# Editing a minibinder against a cyclodeaminase/cyclohydrolase family protein

The target is a cyclodeaminase/cyclohydrolase family protein from Tissierellia.

Target sequence: MLIDQKLTEYLENAKRPEPLPGGGSVSAYVGALGAALNIMVYELSVGKKSYEALPEETRKEIVEGVDSLNKIIEDLKPLVDEDSKSFDAVLDAYKLPKETEEEKAARSEAIQKGFIHALKVPLRIAELCVEALDLVETFAKNGNIHAITDVGCGVLMLATGAEGALFNVYINLKSIKDEQARAEYNKEADALLKTARELRDGYLHIVYERLENE

Starting binder sequence: RTVEELRYVVEYYELMIEIIQEKLAEAEAAGNDEKAEDLADELENYRRLLEEYQRRLKEAERRQ

Computed backbone of the complex, before any changes:
Amino acid sequence: MLIDQKLTEYLENAKRPEPLPGGGSVSAYVGALGAALNIMVYELSVGKKSYEALPEETRKEIVEGVDSLNKIIEDLKPLVDEDSKSFDAVLDAYKLPKETEEEKAARSEAIQKGFIHALKVPLRIAELCVEALDLVETFAKNGNIHAITDVGCGVLMLATGAEGALFNVYINLKSIKDEQARAEYNKEADALLKTARELRDGYLHIVYERLENE
Amino acid sequence: RTVEELRYVVEYYELMIEIIQEKLAEAEAAGNDEKAEDLADELENYRRLLEEYQRRLKEAERRQ
């Protein structure tokens, strides 16, 4: 399991001309680290007077956000390895017989289904990274000022995880012949990209404002 | 790398070669010489990688 490797082993393997890990796997792990840094900011906030002074509703929102980030981390962890297996359906489809016209048509259909399956893994990584980004607002606004740069690091990592994974969605879309399916996935990917970039820029603005003024 | 991981990489390179061959044929039929030249170079690169990893796989299977 890639997720069980030592950091140094994972890093060395990422340098190889192999898809074990590839950019999608790296994006999932980077996204999980971004979520983890925001949880660390909560842990550095919860014991302070400034946290106790927050409205009860705000404190509840923060705790619910931490619970959601932990779930997102647990959902991202298996995707570190699932990315390396995302082409299995394509590999199997290419092995199908191609002697008759019926066999060629069935093989072509299986290849197309394989590429759709392959793009869904990085699409899920991007979705989870954007979901985590949506949760960061309360940490950026209310988090411990002495850990505000870790909110900033987490935002950068989550946005990188989203956009990094979306590269793999876009490249796989080039292999999809069904124009309607391609358009639908492309629209979904574009919306995630736009949201990831907007949230990143908005939260980084908050981080810099607090860093400068607090 | 494990024998299973090396087998996966070899199969992946075989797939990439087949995909690139299909794209090369399409570029040639379309008269896109610049794209065809790039794809031919890419094809040679994957053939080199396949040969190297087939050698690694054979060596790893002997140790198993």

Every structure and binding effect described here is computed, not measured.

## Arg1 to Gln, Tyr13 to Leu and Leu15 to Phe

Problem: In the starting binder, our first reference, Arg1 forms a salt bridge with target Glu18 and contacts target Asn13 and Leu20. Binder Tyr13 hydrogen-bonds to the target's Pro17 backbone, and Leu15 lies against target Val90, Leu91 and Tyr94. What happens with Gln, Leu and Phe, respectively?

Solution: The variant ranks worse and is set aside. It cannot be placed reliably on the target, so lost polar bonds and crowding by Phe are only possible explanations.

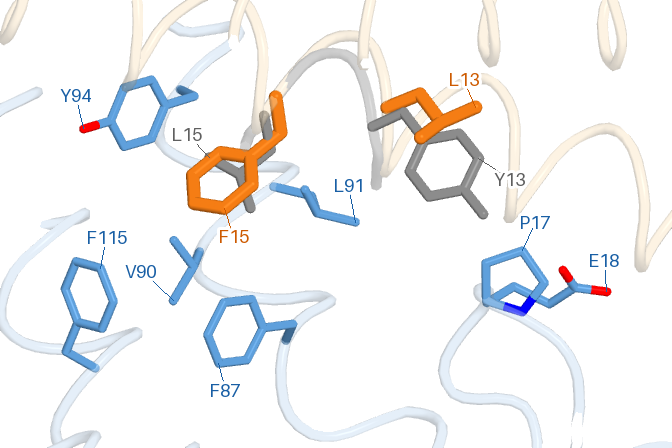
Binder Leu15 to Phe and Tyr13 to Leu, with old side chains gray, new ones orange, and target residues including Pro17, Leu91 and Tyr94 blue. Each close-up shows one of several predicted models, with close polar atoms joined by dashes; the text counts only contacts that most of the models share.

## Leu49 to Ile

Problem: Leu49, in the binder's second helix, rests on target Pro17. Does changing it to Ile matter?

Solution: Predicted binding is about the same, and the reference stays. Ile also touches Pro17, suggesting that either hydrophobic shape serves.

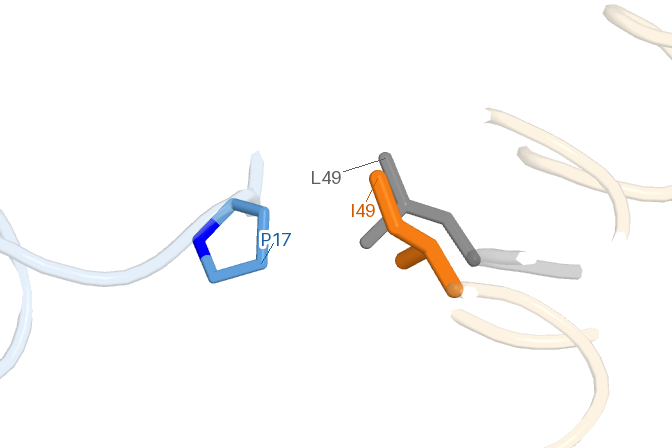
Binder Leu49 to Ile beside target Pro17.

## Glu11 to Ser and Tyr12 to Val

Problem: In the binder's first helix, Glu11 makes a salt bridge with target Lys95, and Tyr12 leans on target Pro19. How do the smaller Ser11 and Val12 fare?

Solution: The variant ranks about level with the reference and is not kept. Ser meets target Leu91, while Val only grazes target Pro19 and Leu91. The salt bridge seems dispensable, though the edits could offset each other.

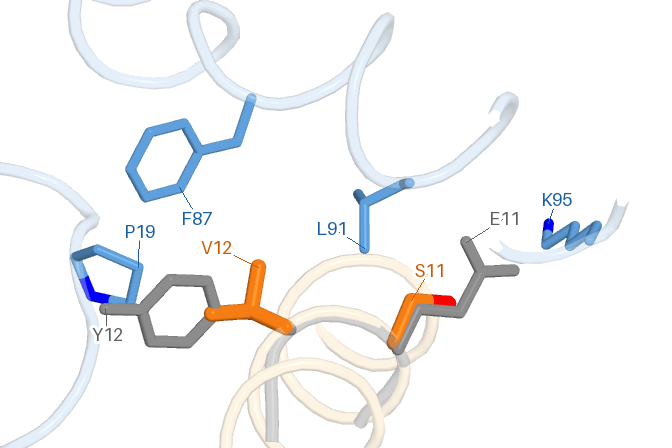
Binder Tyr12 to Val and Glu11 to Ser with target Pro19, Phe87, Leu91 and Lys95.

## Val9 to Glu and Ile19 to Val

Problem: Binder Val9 touches target Glu18, and binder Ile19 touches target Tyr94. What follows from Glu at 9 and Val at 19?

Solution: This is a predicted loss, with no dependable bound structure, and the reference stands. The new Glu may repel target Glu18, or the shorter Val may give up hydrophobic contact.

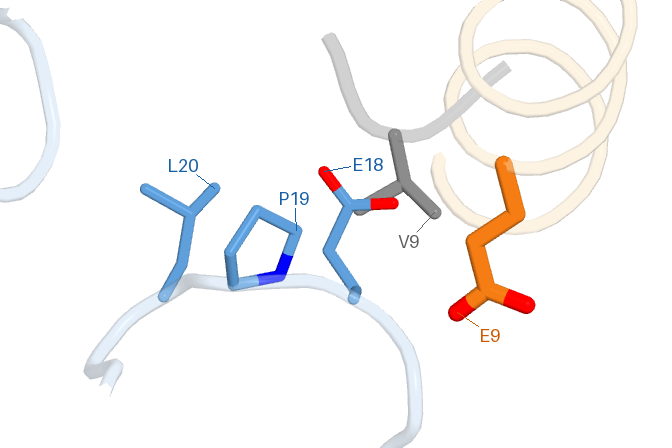
Binder Val9 to Glu with target Glu18, Pro19 and Leu20.

## Glu18 to Gln

Problem: The binder's own Glu18 lies on target Tyr94 and forms salt bridges with target Lys98 and Arg107. What does neutral Gln do?

Solution: The ranking hardly moves, so Glu stays. Gln retains the Tyr94 contact without the salt bridges, which suggests that the charge contributes little.

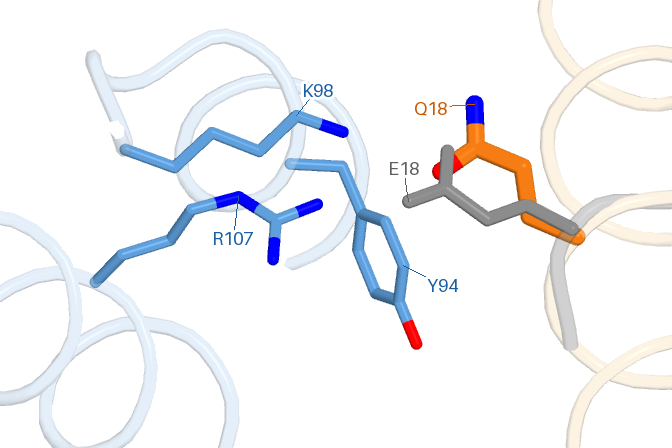
Binder Glu18 to Gln with target Tyr94, Lys98 and Arg107.

## Leu15 to Val and Lys23 to Phe

Problem: Binder Leu15 touches target Val90, Leu91 and Tyr94, while Lys23, further along the first helix, has no consistent partner. How do Val15 and Phe23 compare?

Solution: The variant is predicted to bind more tightly and becomes the reference. Val keeps Leu91 and Tyr94, and Phe reaches target Lys174. Binder Glu11 now lies against target Leu91 and Lys95, near the like-charged Asp92, and binder Arg1 leaves target Asn13. An aromatic ring against lysine's hydrocarbon stem may extend the interface, but either edit could be responsible.

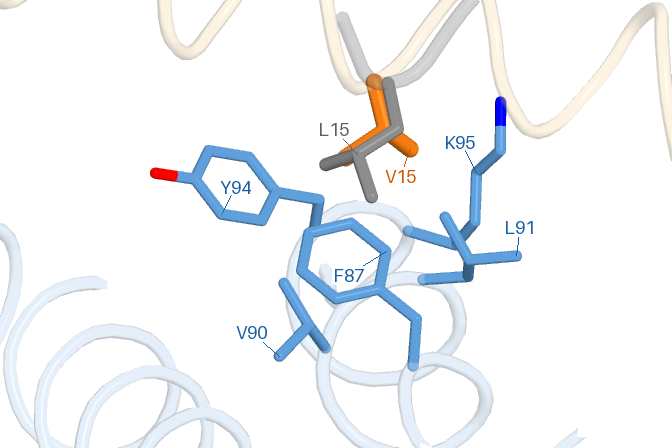
Binder Leu15 to Val among target residues including Val90, Leu91 and Tyr94.

## Arg1 to Ser, Val9 to Thr and Glu11 to Ser

Problem: Binder Arg1 bonds to target Glu18 and the Leu20 backbone but sits near the target's positive Arg16. Binder Val9 touches target Glu18, and binder Glu11 touches target Leu91 and Lys95 near Asp92. What do Ser1, Thr9 and Ser11 bring?

Solution: They bring a predicted gain, and all are carried forward. Ser1 hydrogen-bonds to target Arg16 and Glu18, Thr9 adds target Pro19, and Ser11 hydrogen-bonds to target Lys95. Binder Tyr8 gains target Pro19 but loses its backbone bond to Ser84, and binder Ile19 leaves target Phe87. Relief of charge repulsion is plausible, though no edit is isolated.

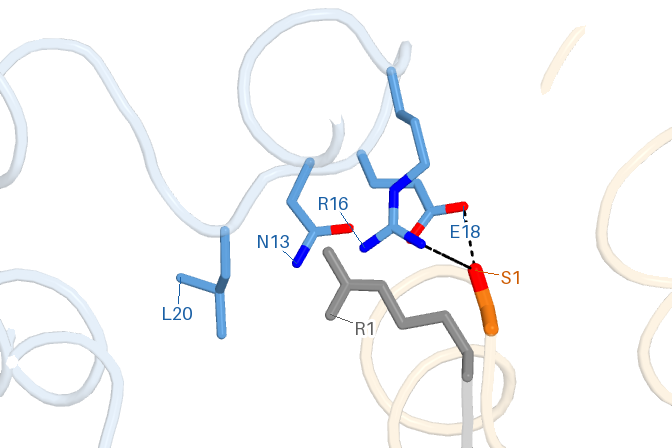
Binder Arg1 to Ser with target Asn13, Arg16, Glu18 and Leu20.

## Ser1 to Tyr

Problem: Ser1, at the binder's tip, hydrogen-bonds to target Arg16 and Glu18. What if it becomes Tyr, which carries its hydroxyl on a ring?

Solution: The edit is predicted to weaken binding, so Ser remains. Tyr bonds to and presses against both partners, but binder Thr9 loses target Pro19. The bulk may nudge the helix away from this target loop, so added contact need not help.

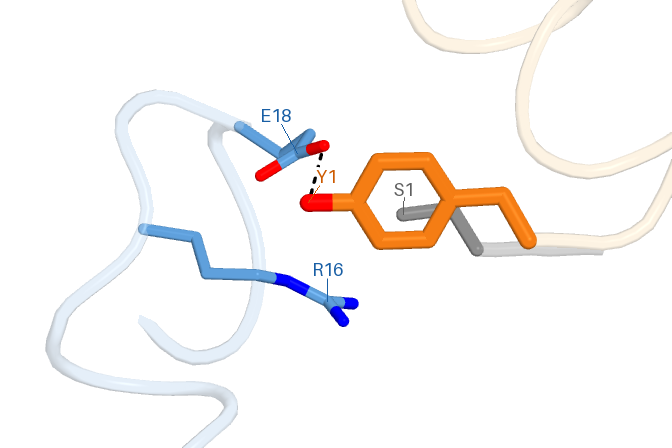
Binder Ser1 to Tyr beside target Arg16 and Glu18.

## Ser11 to Thr

Problem: Binder Ser11 hydrogen-bonds to target Lys95. What does the extra methyl group of Thr change?

Solution: This variant ranks better and is the new reference. Thr trades that bond for contact with target Leu91, while binder Glu14 forms a salt bridge with target Lys95. The methyl probably suits the hydrophobic leucine, and the lysine still has a partner.

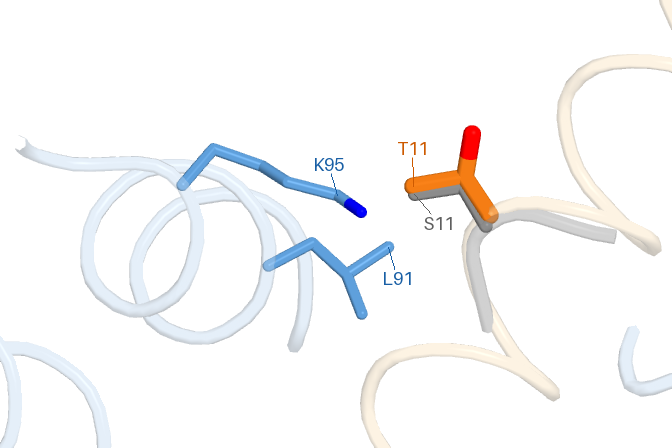
Binder Ser11 to Thr with target Leu91 and Lys95.

## Leu24 to Lys, Asp38 to Arg and Tyr53 to Met

Problem: Binder Leu24 and Asp38 make no lasting target contact. Tyr53, in the second helix, touches target Pro17 and Glu18 and hydrogen-bonds to the latter. How do Lys24, Arg38 and Met53 fare?

Solution: The variant is expected to be a stronger binder and replaces the reference. Lys and Arg find no steady target partner, Met only brushes Pro17, and binder Phe23 picks up target Ser175. These contacts do not clearly explain the gain.

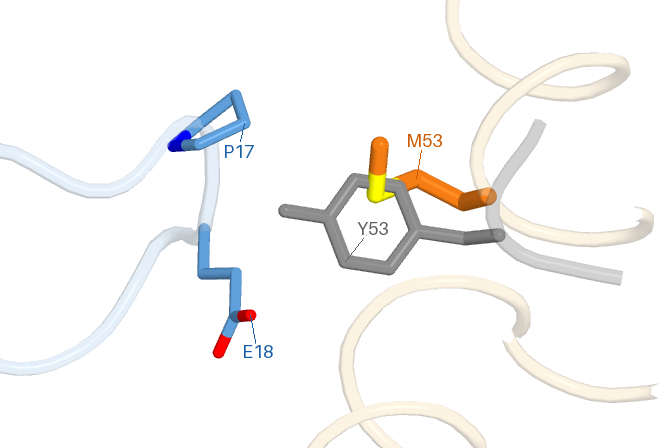
Binder Tyr53 to Met with target Pro17 and Glu18.

## Ser1 to His, Leu6 to Tyr and Met16 to Ile

Problem: On the binder, Ser1 bonds to target Arg16 and Glu18, Leu6 skims target Glu18, and Met16 rests on target Phe87. What comes of His1, Tyr6 and Ile16?

Solution: Binding is predicted to weaken, and the edits are dropped. His keeps the bonds and adds packing, while Tyr and Ile match the old contacts. Binder Glu5 even loses its unfavorable closeness to target Glu18. Bulk at position 1 may again be costly, but the contacts leave the cause unclear.

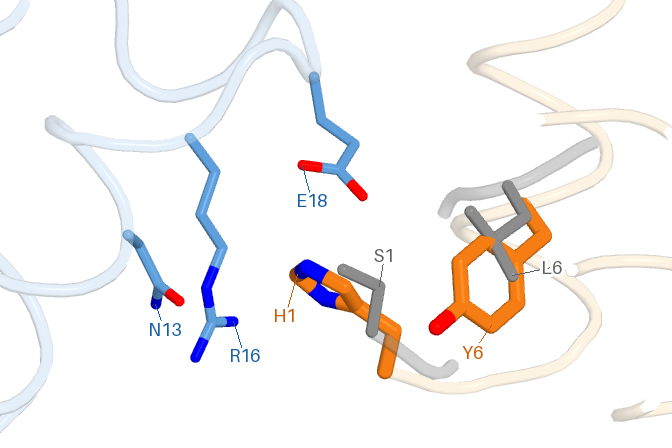
Binder Ser1 to His and Leu6 to Tyr with target Asn13, Arg16 and Glu18.

## Tyr12 to Leu and Val15 to Trp

Problem: Binder Tyr12 now contacts target Pro19 and Phe87, and binder Val15 contacts target Leu91 and Tyr94. What is the effect of Leu12 with Trp15?

Solution: The predicted loss is large, and the reference holds. No trustworthy complex emerges. Trp may be too big to sit against the target helix, consistent with the earlier Phe15 variant, although removing the Tyr12 ring could contribute.

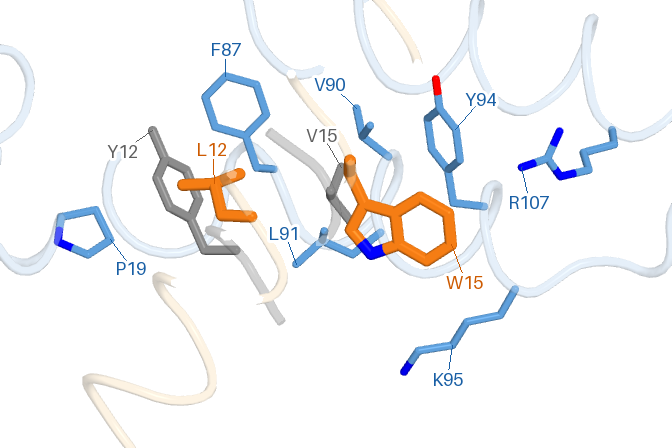
Binder Val15 to Trp and Tyr12 to Leu with target residues including Pro19, Phe87, Leu91 and Tyr94.

## Glu18 to Asp, Glu22 to Leu and Arg56 to Lys

Problem: Binder Glu18 engages target Tyr94, Lys98 and Arg107. Binder Glu22 touches and hydrogen-bonds to the same tyrosine, and binder Arg56 just reaches target Pro17. Where do Asp18, Leu22 and Lys56 leave the design?

Solution: It ranks far worse, with its position on the target uncertain, and is discarded. Since Gln18 is tolerated, lost salt bridges alone seem an unlikely cause. Disturbed contacts around Tyr94 may matter more.

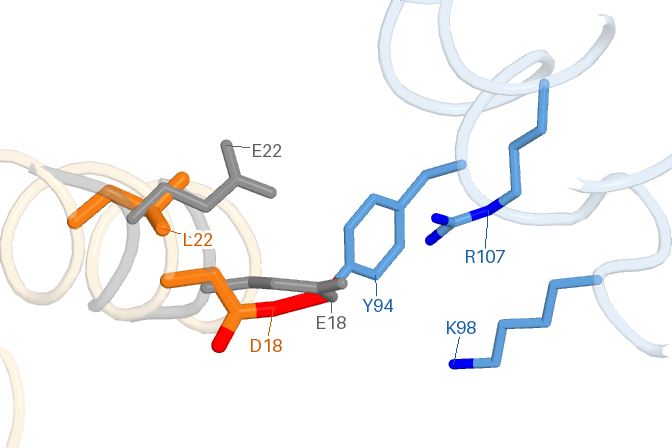
Binder Glu18 to Asp and Glu22 to Leu with target Tyr94, Lys98 and Arg107.

## Ser1 to Lys, Tyr8 to Leu and Glu18 to Ser

Problem: Binder Ser1 bonds to target Arg16 and Glu18. Binder Tyr8 sits against target Pro19, Leu20 and Leu91 and hydrogen-bonds to Asp88, while binder Glu18 meets target Tyr94, Lys98 and Arg107. What happens with Lys1, Leu8 and Ser18?

Solution: The variant is predicted to bind far more weakly, so the reference is unchanged. Without a credible bound structure, reasons are tentative: Lys may repel target Arg16, and the smaller Leu and Ser may leave gaps.

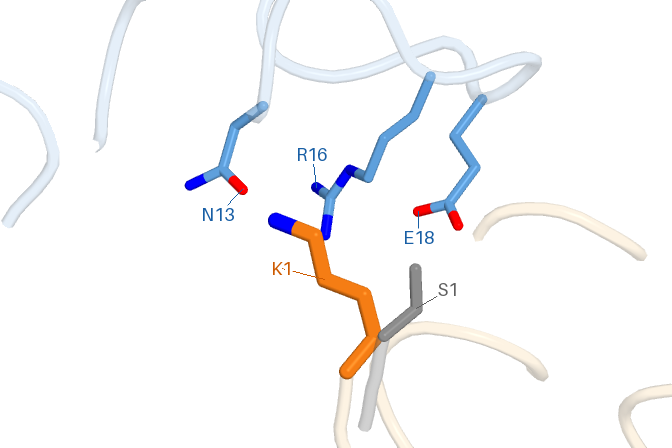
Binder Ser1 to Lys, overlaid on the reference's pose, with target Asn13, Arg16 and Glu18.

## Tyr8 to Phe

Problem: Binder Tyr8 sets its ring against target Pro19, Leu20 and Leu91 and bonds to target Asp88. How does Phe, without the hydroxyl, compare?

Solution: Phe ranks worse, and Tyr is retained. The ring contacts persist but the Asp88 bond disappears, suggesting that this hydrogen bond is useful.

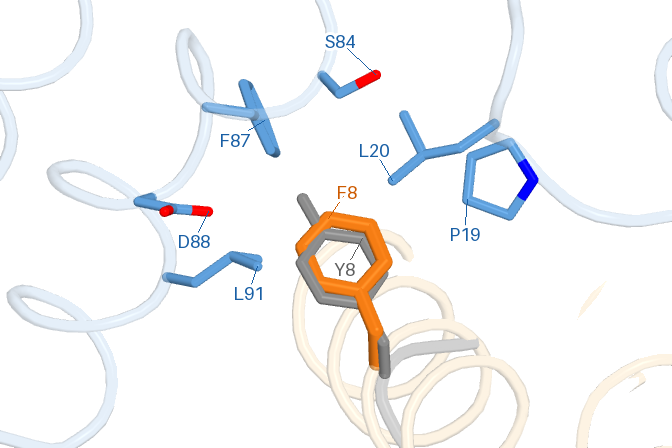
Binder Tyr8 to Phe with target residues including Pro19, Leu20, Asp88 and Leu91.

## What this target wants

The best design ranks far better than the start and carries Arg1 to Ser, Val9 to Thr, Glu11 to Thr, Leu15 to Val, Lys23 to Phe, Leu24 to Lys, Asp38 to Arg and Tyr53 to Met.

Final binder sequence: STVEELRYTVTYYEVMIEIIQEFKAEAEAAGNDEKAERLADELENYRRLLEEMQRRLKEAERRQ

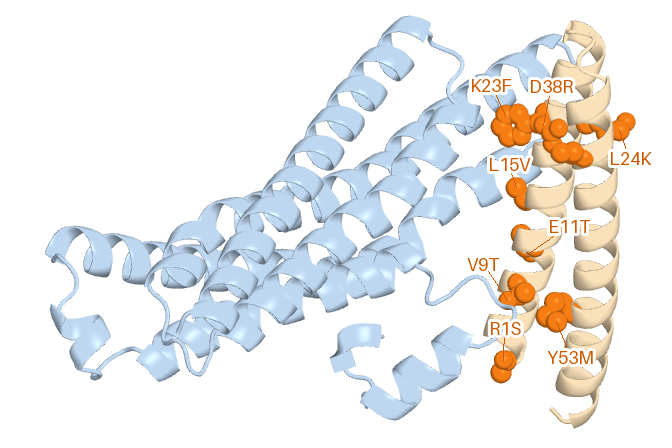
The final complex, with the target pale blue, the binder pale orange and side chains that differ from the start as orange spheres.

The predictions favor a first helix that spans the target's Arg16 to Leu20 loop and its helical face at Phe87, Leu91 and Tyr94. Single edits give the clearest binder preferences: small, polar Ser at 1, Tyr with its hydroxyl at 8, and Thr over Ser at 11. Position 18 accepts Glu or Gln against target Tyr94.

Grouped edits less firmly favor uncharged Thr at binder position 9, compact Val at 15 and aromatic Phe at 23, along with keeping Tyr12, Tyr13, Met16, Ile19 and Glu22. The predictions argue against bulk at position 1 and, more tentatively, against large rings at 15, shortened side chains around target Tyr94, and added like charges near target Arg16, Glu18 or Asp92.